Q: The target is cyclic pyranopterin monophosphate synthase from Xanthomonadaceae, with the sequence MSEEKAKYAVAASKTLTHLDPQGLPTMVDVSAKAVTARVAVAESRVRFPAAVAAQLRADALRSAKGGIVDTAVIAGTMAVKRTHELIPFCHPLPIDGCRFAIDWASPQVLRIECTVRTVHRTGVEMEALTGASIAALTVYDMCKALSHAMTIGPVRLLGKRGGKRDVGSAA

The starting minibinder is GRYVFDFNMKHDEEEFLFNLAKFLADRLKKAKEEGQSKEARAALREAALRLLESNKDDFKKNHPELAKESKELIKEVKEID

A: All structures and outcomes here come from a prediction model and may not reflect real binding.

Q: What does Q36Y do in the binder loop between the first two helices?

A: Predicted binding is improved. Gln36 rests against the target's Arg62. Tyr36 keeps that contact and adds a hydrogen bond to the target's Asp70, probably because its long ring carries a hydroxyl within reach of the carboxylate. This variant becomes the incumbent, the design to beat.

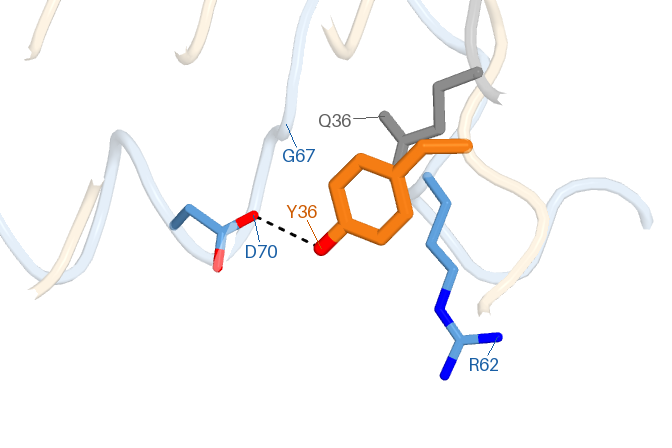
Q36Y near Arg62, Gly67 and Asp70, with the old side chain gray, the new one orange and target residues blue. Each close-up shows one of several predicted models, with close polar atoms joined by dashes; only those that persist from model to model count as bonds in the text.

Q: What about F7L, in the binder's strand?

A: Predicted binding is essentially unchanged. Phe7 lies against the target's Val73, Thr77 and Cys98, whereas the smaller Leu7 keeps only the backbone hydrogen bond to Cys98. New contacts from binder residues 8, 10 and 11 may offset the loss. The incumbent stays.

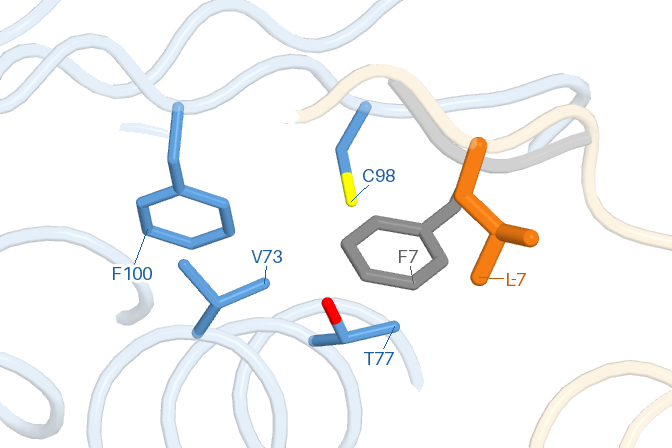
F7L with the target's Val73, Thr77, Cys98 and Phe100.

Q: And Y3W in the strand, with M9V in the loop after it?

A: This variant is predicted to bind better and becomes the incumbent. Trp3 gives up tyrosine's hydrogen bond to the target's Ala60 backbone, but its broader ring covers Ala60 and Ile102 as well as Leu61 and Val69. Val9 stays against the target's Ile95 and Gly97, losing methionine's reach to Thr77, Val80, Lys81 and Cys98. Fuller coverage of a hydrophobic patch is a plausible explanation, though neither substitution is tested alone.

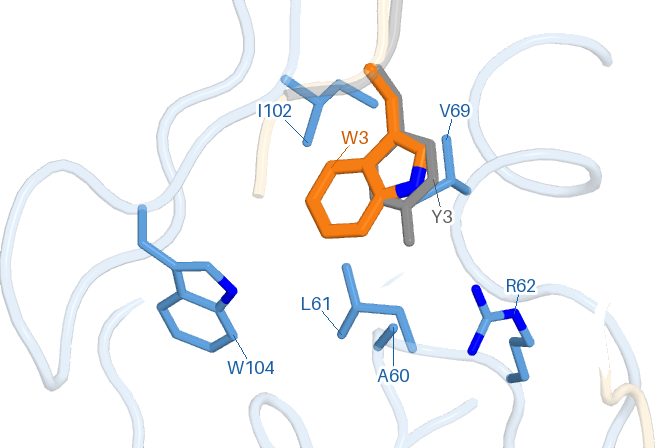
Y3W with the target's Ala60, Leu61, Arg62, Val69, Ile102 and Trp104.

Q: How do V4F and D6G in the strand fare alongside F16L in the first helix?

A: Predicted binding is greatly reduced, and the model cannot place the binder reliably. In the incumbent, Val4 touches the target's Arg99 and Ala101, Asp6 forms a salt bridge with its Arg117, and Phe16 covers its Thr77, Met78 and Lys81. Glycine may loosen the strand, phenylalanine may crowd it, and leucine offers the helix less contact surface, but their effects cannot be separated.

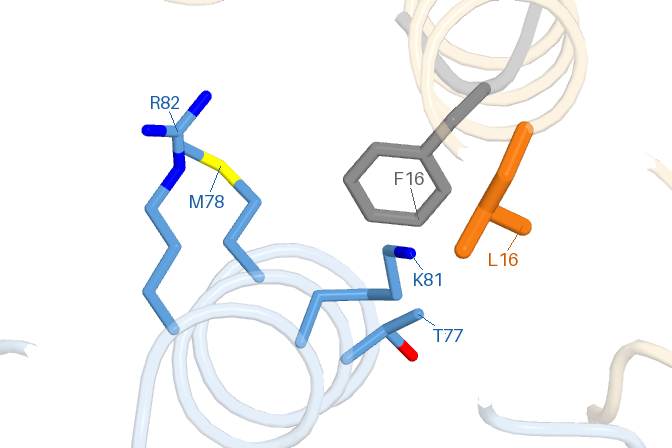
F16L with the target's Thr77, Met78, Lys81 and Arg82.

Q: What happens when F7L is paired with its strand neighbor N8D?

A: Predicted binding is improved, and both substitutions enter the incumbent. Asn8's hydrogen bond to the target's Arg117 becomes a salt bridge from Asp8, while Leu7 again keeps only its backbone link to the target's Cys98. Since F7L alone makes little difference, the new charge pairing may be responsible, although that comparison involves an earlier incumbent.

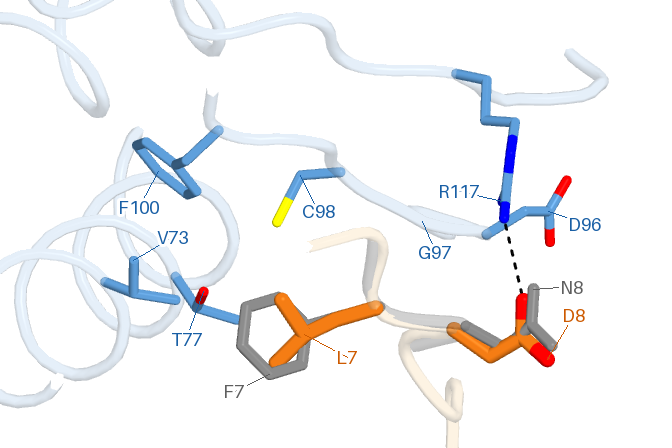
F7L and N8D with the target's Val73, Thr77, Asp96, Gly97, Cys98, Phe100 and Arg117.

Q: What follows from W3A and D8Y, at opposite ends of the strand?

A: The variant is predicted to bind far worse, with no trustworthy bound arrangement, so it is dropped. Alanine is too small to replace Trp3 across the target's Ala60, Leu61, Val69 and Ile102, and neutral tyrosine cannot reproduce Asp8's salt bridge to the target's Arg117. Either loss, or both, could be the cause.

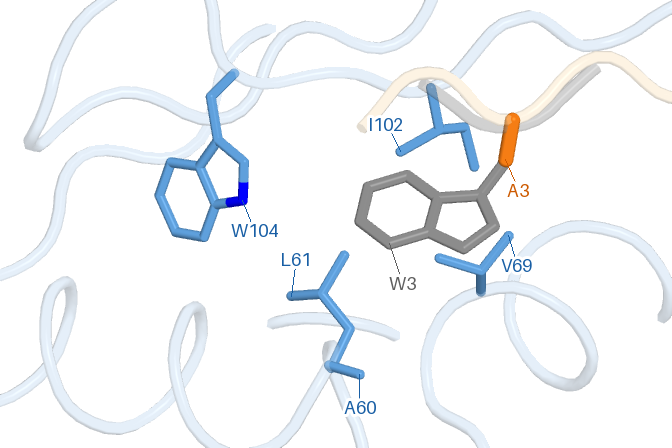
W3A with the target's Ala60, Leu61, Val69, Ile102 and Trp104.

Q: What about D6S in the strand with L51A in the second helix?

A: Predicted binding is sharply reduced, and the incumbent stands. Asp6 leans on the target's Arg99, which Ser6 only grazes, and the binder's Asp8 loses its salt bridge. Leu51 merely brushes the target's Met78, and Ala51 makes no lasting contact. The size of the drop is hard to explain from these contacts, so Leu51 may also support the binder's own fold.

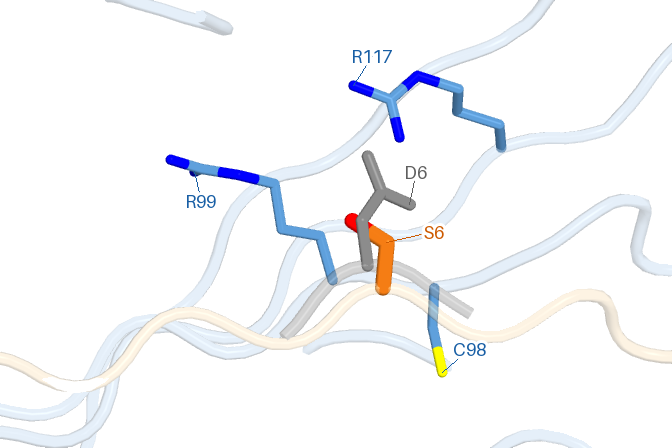
D6S with the target's Cys98, Arg99 and Arg117.

Q: And R2Q, just before the strand, with D6T?

A: Predicted binding is about the same, so neither is kept. Gln2 trades a salt bridge with the target's Asp103 for a hydrogen bond, and removes a positive charge near the target's Arg99, changes that may cancel. Thr6 has as little contact with Arg99 as Ser6 does, which suggests that losing this contact does not by itself explain the previous result.

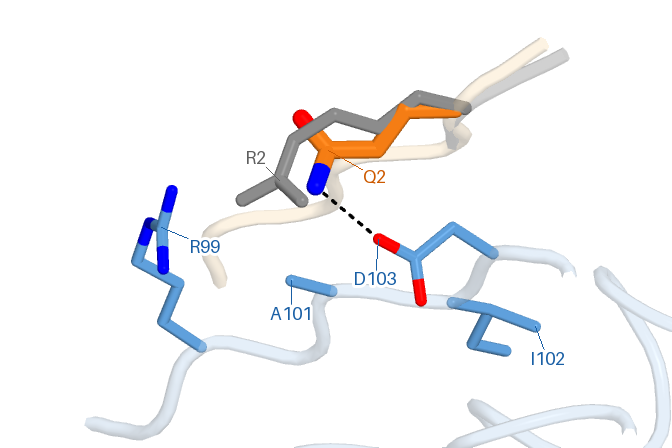
R2Q with the target's Arg99, Ala101, Ile102 and Asp103.

Q: What does L20A do in the first helix?

A: It is predicted to bind much worse and is set aside. Leu20 spans Ile74, Thr77 and Met78 on the target's helix, while Ala20 reaches only Ile74. The binder also loses the Asp8 salt bridge and Val9's backbone hydrogen bond to the target's Asp96. Leucine's bulk seems to fill a hydrophobic space and help seat the neighboring strand.

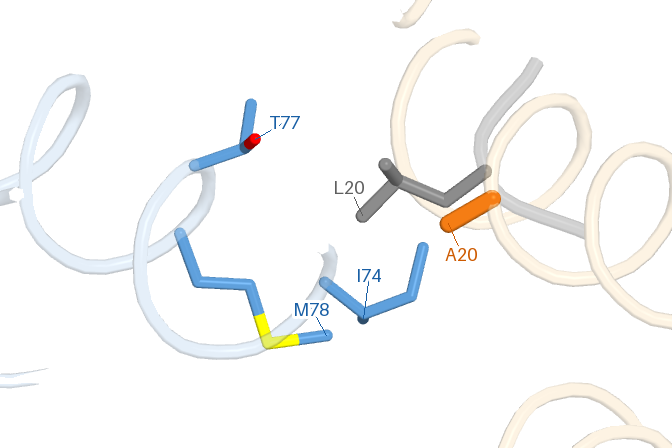
L20A with the target's Ile74, Thr77 and Met78.

Q: How does F5W fare in the middle of the strand?

A: Predicted binding is reduced, so Phe5 stays. Both rings touch the target's Val69 and Val73, and both residues pair with the backbone of its Phe100. The larger ring gains no partners, and the binder's Phe23 loses contact with Val73, suggesting that tryptophan crowds a space phenylalanine already fills.

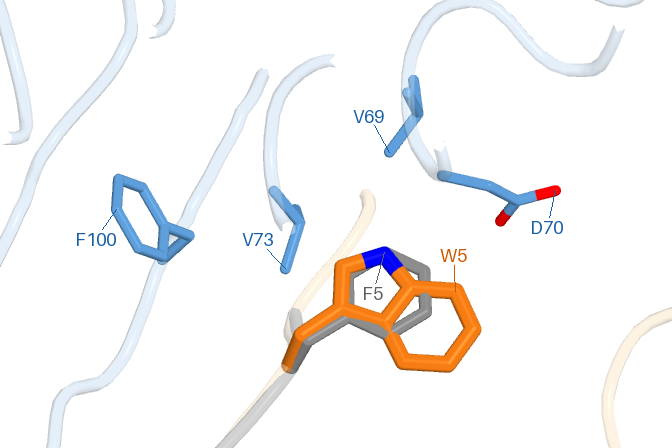
F5W with the target's Val69, Asp70, Val73 and Phe100.

Q: What about Y36F in the loop with E39Q in the second helix?

A: The pair is predicted to bind far worse and is not kept. Phe36 still touches the target's Arg62 and Gly67, but without the hydroxyl it loses the hydrogen bond and all contact with Asp70. Gln39 meets the target's Ala64, where Glu39 has no stable partner. A role for the hydroxyl fits the Q36Y result, though E39Q may share the responsibility.

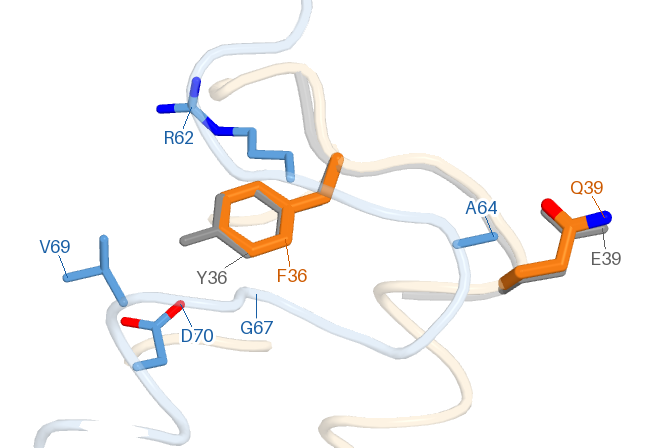
Y36F and E39Q with the target's Arg62, Ala64, Gly67, Val69 and Asp70.

Q: And F16M by itself, in the first helix?

A: Predicted binding is reduced, leaving the incumbent in place. Phe16 covers the target's Thr77, Met78 and Lys81, whereas Met16 holds only Lys81. Methionine is hydrophobic too, but a slim, flexible chain apparently cannot replace a broad, rigid ring here.

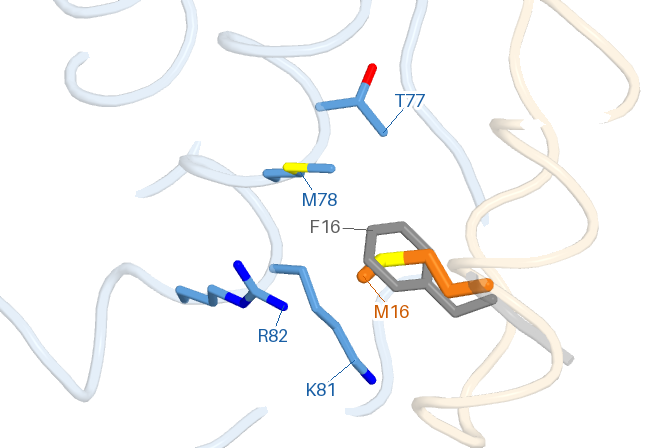
F16M with the target's Thr77, Met78, Lys81 and Arg82.

Q: What comes of K10L in the loop after the strand, with F23V and E39A in the first and second helices?

A: This combination is predicted to bind worse and is dropped. Leu10 preserves Lys10's hydrogen bond to the target's Lys81, which comes from the binder's backbone. Ala39 gains contact with the target's Ala64. Phe23 sits on the target's Val73 and Ile74, while the short Val23 only skims Ile74. That is the clearest loss, though its effect is not isolated.

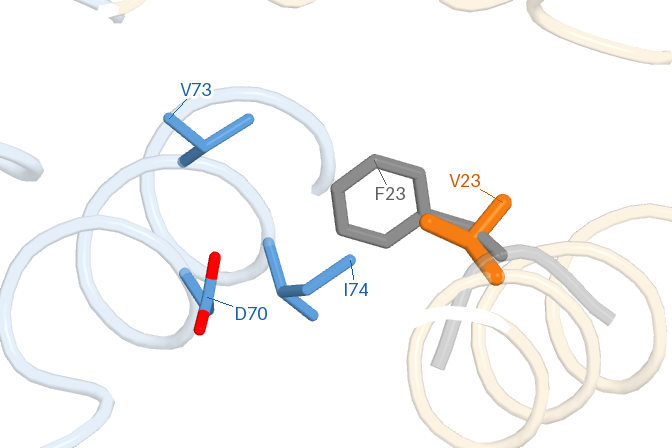
F23V with the target's Asp70, Val73 and Ile74.

Q: What do D6N and D8E do to the strand?

A: They leave predicted binding roughly unchanged, and the incumbent remains. Asn6 rests on the target's Arg99 just as Asp6 does. The longer Glu8 keeps the negative charge but only brushes the target's Arg117, with no salt bridge. That bridge therefore seems dispensable here, perhaps because a nearby opposite charge is enough.

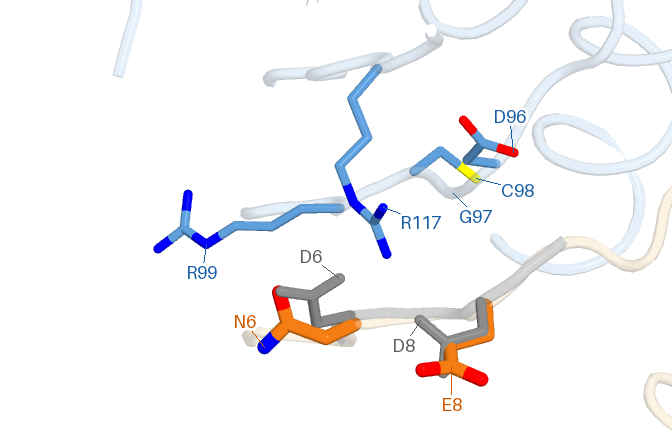
D6N and D8E with the target's Asp96, Gly97, Cys98, Arg99 and Arg117.

Q: How about G1S at the amino terminus, L24V in the first helix and A47I in the second?

A: Predicted binding is improved, and all three pass into the incumbent. Ser1 hardly meets the target, much like Gly1. Val24 keeps leucine's contact with the target's Ile74, and Ile47 now reaches Ile74 too, which Ala47 does not. The binder's Leu20 and Leu44 lose contact with the target's Met78 and Asp70, respectively. Shifting hydrophobic bulk between the helices may enclose Ile74 more snugly, but no single substitution can be credited.

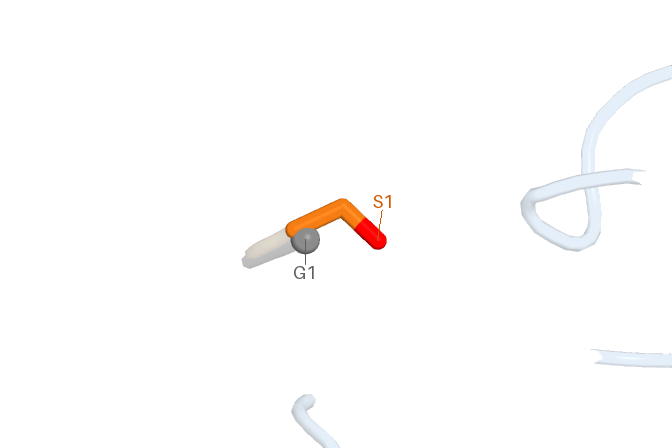
G1S, with no target residue close enough to be drawn.

Q: And E39A in the second helix with K71D in the third?

A: Predicted binding is reduced, so the incumbent holds. Ala39 again touches the target's Ala64, and neither Lys71 nor Asp71 has a steady target partner. The binder's Asp8 loses its salt bridge and the following loop rearranges its hydrogen bonds, but the local contacts do not explain why. Every variant replacing Glu39 fares worse, although always with other substitutions present.

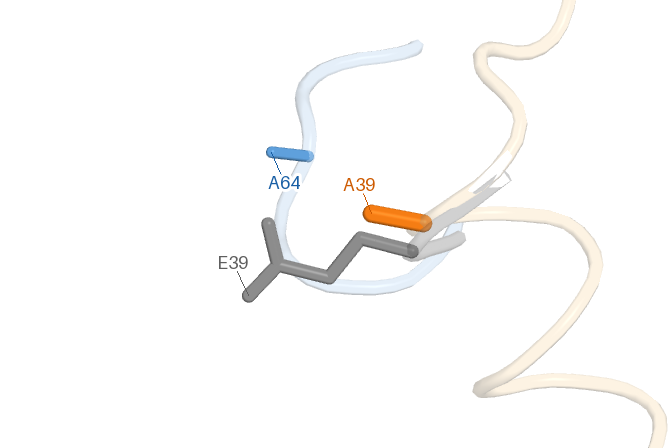
E39A with the target's Ala64.

Q: Which design is best overall?

A: The incumbent carrying G1S, Y3W, F7L, N8D, M9V, L24V, Q36Y and A47I is predicted to bind far better than the start, with a confidently modelled interface. Its sequence is SRWVFDLDVKHDEEEFLFNLAKFVADRLKKAKEEGYSKEARAALREIALRLLESNKDDFKKNHPELAKESKELIKEVKEID

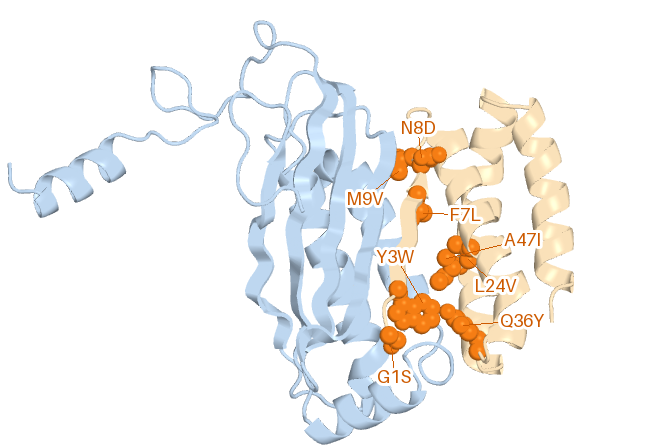
The whole final complex, with the target pale blue, the binder pale orange and side chains that differ from the start as orange spheres.

Q: What does this target want from a binder?

A: The predictions favor a strand that pairs with the target's edge, with binder residues 3, 5, 7 and 9 bonding to the backbones of Ile102, Phe100, Cys98 and Asp96. They favor a large aromatic at binder position 3, over the target's Leu61, Val69 and Ile102, and phenylalanine at position 5.

Against the target's helix, they favor the binder's Phe16 and Leu20, and probably Phe23, Val24 and Ile47 around the target's Ile74. On the polar side, they favor tyrosine at binder position 36, bonding to the target's Asp70, and an acidic residue at position 8 near the target's Arg117. The binder's Glu13 and Arg27 also form salt bridges with the target's Arg82 and Asp70, though their importance is untested. Binder positions 2, 6 and 7 tolerate some change.

The predictions disfavor alanine at binder position 20, methionine at 16 and tryptophan at 5. With less certainty, since these substitutions come in combination, they also argue against shrinking the binder's Trp3, Phe23 or Leu51, putting glycine in its strand, replacing its Glu39 or removing its Tyr36 hydroxyl.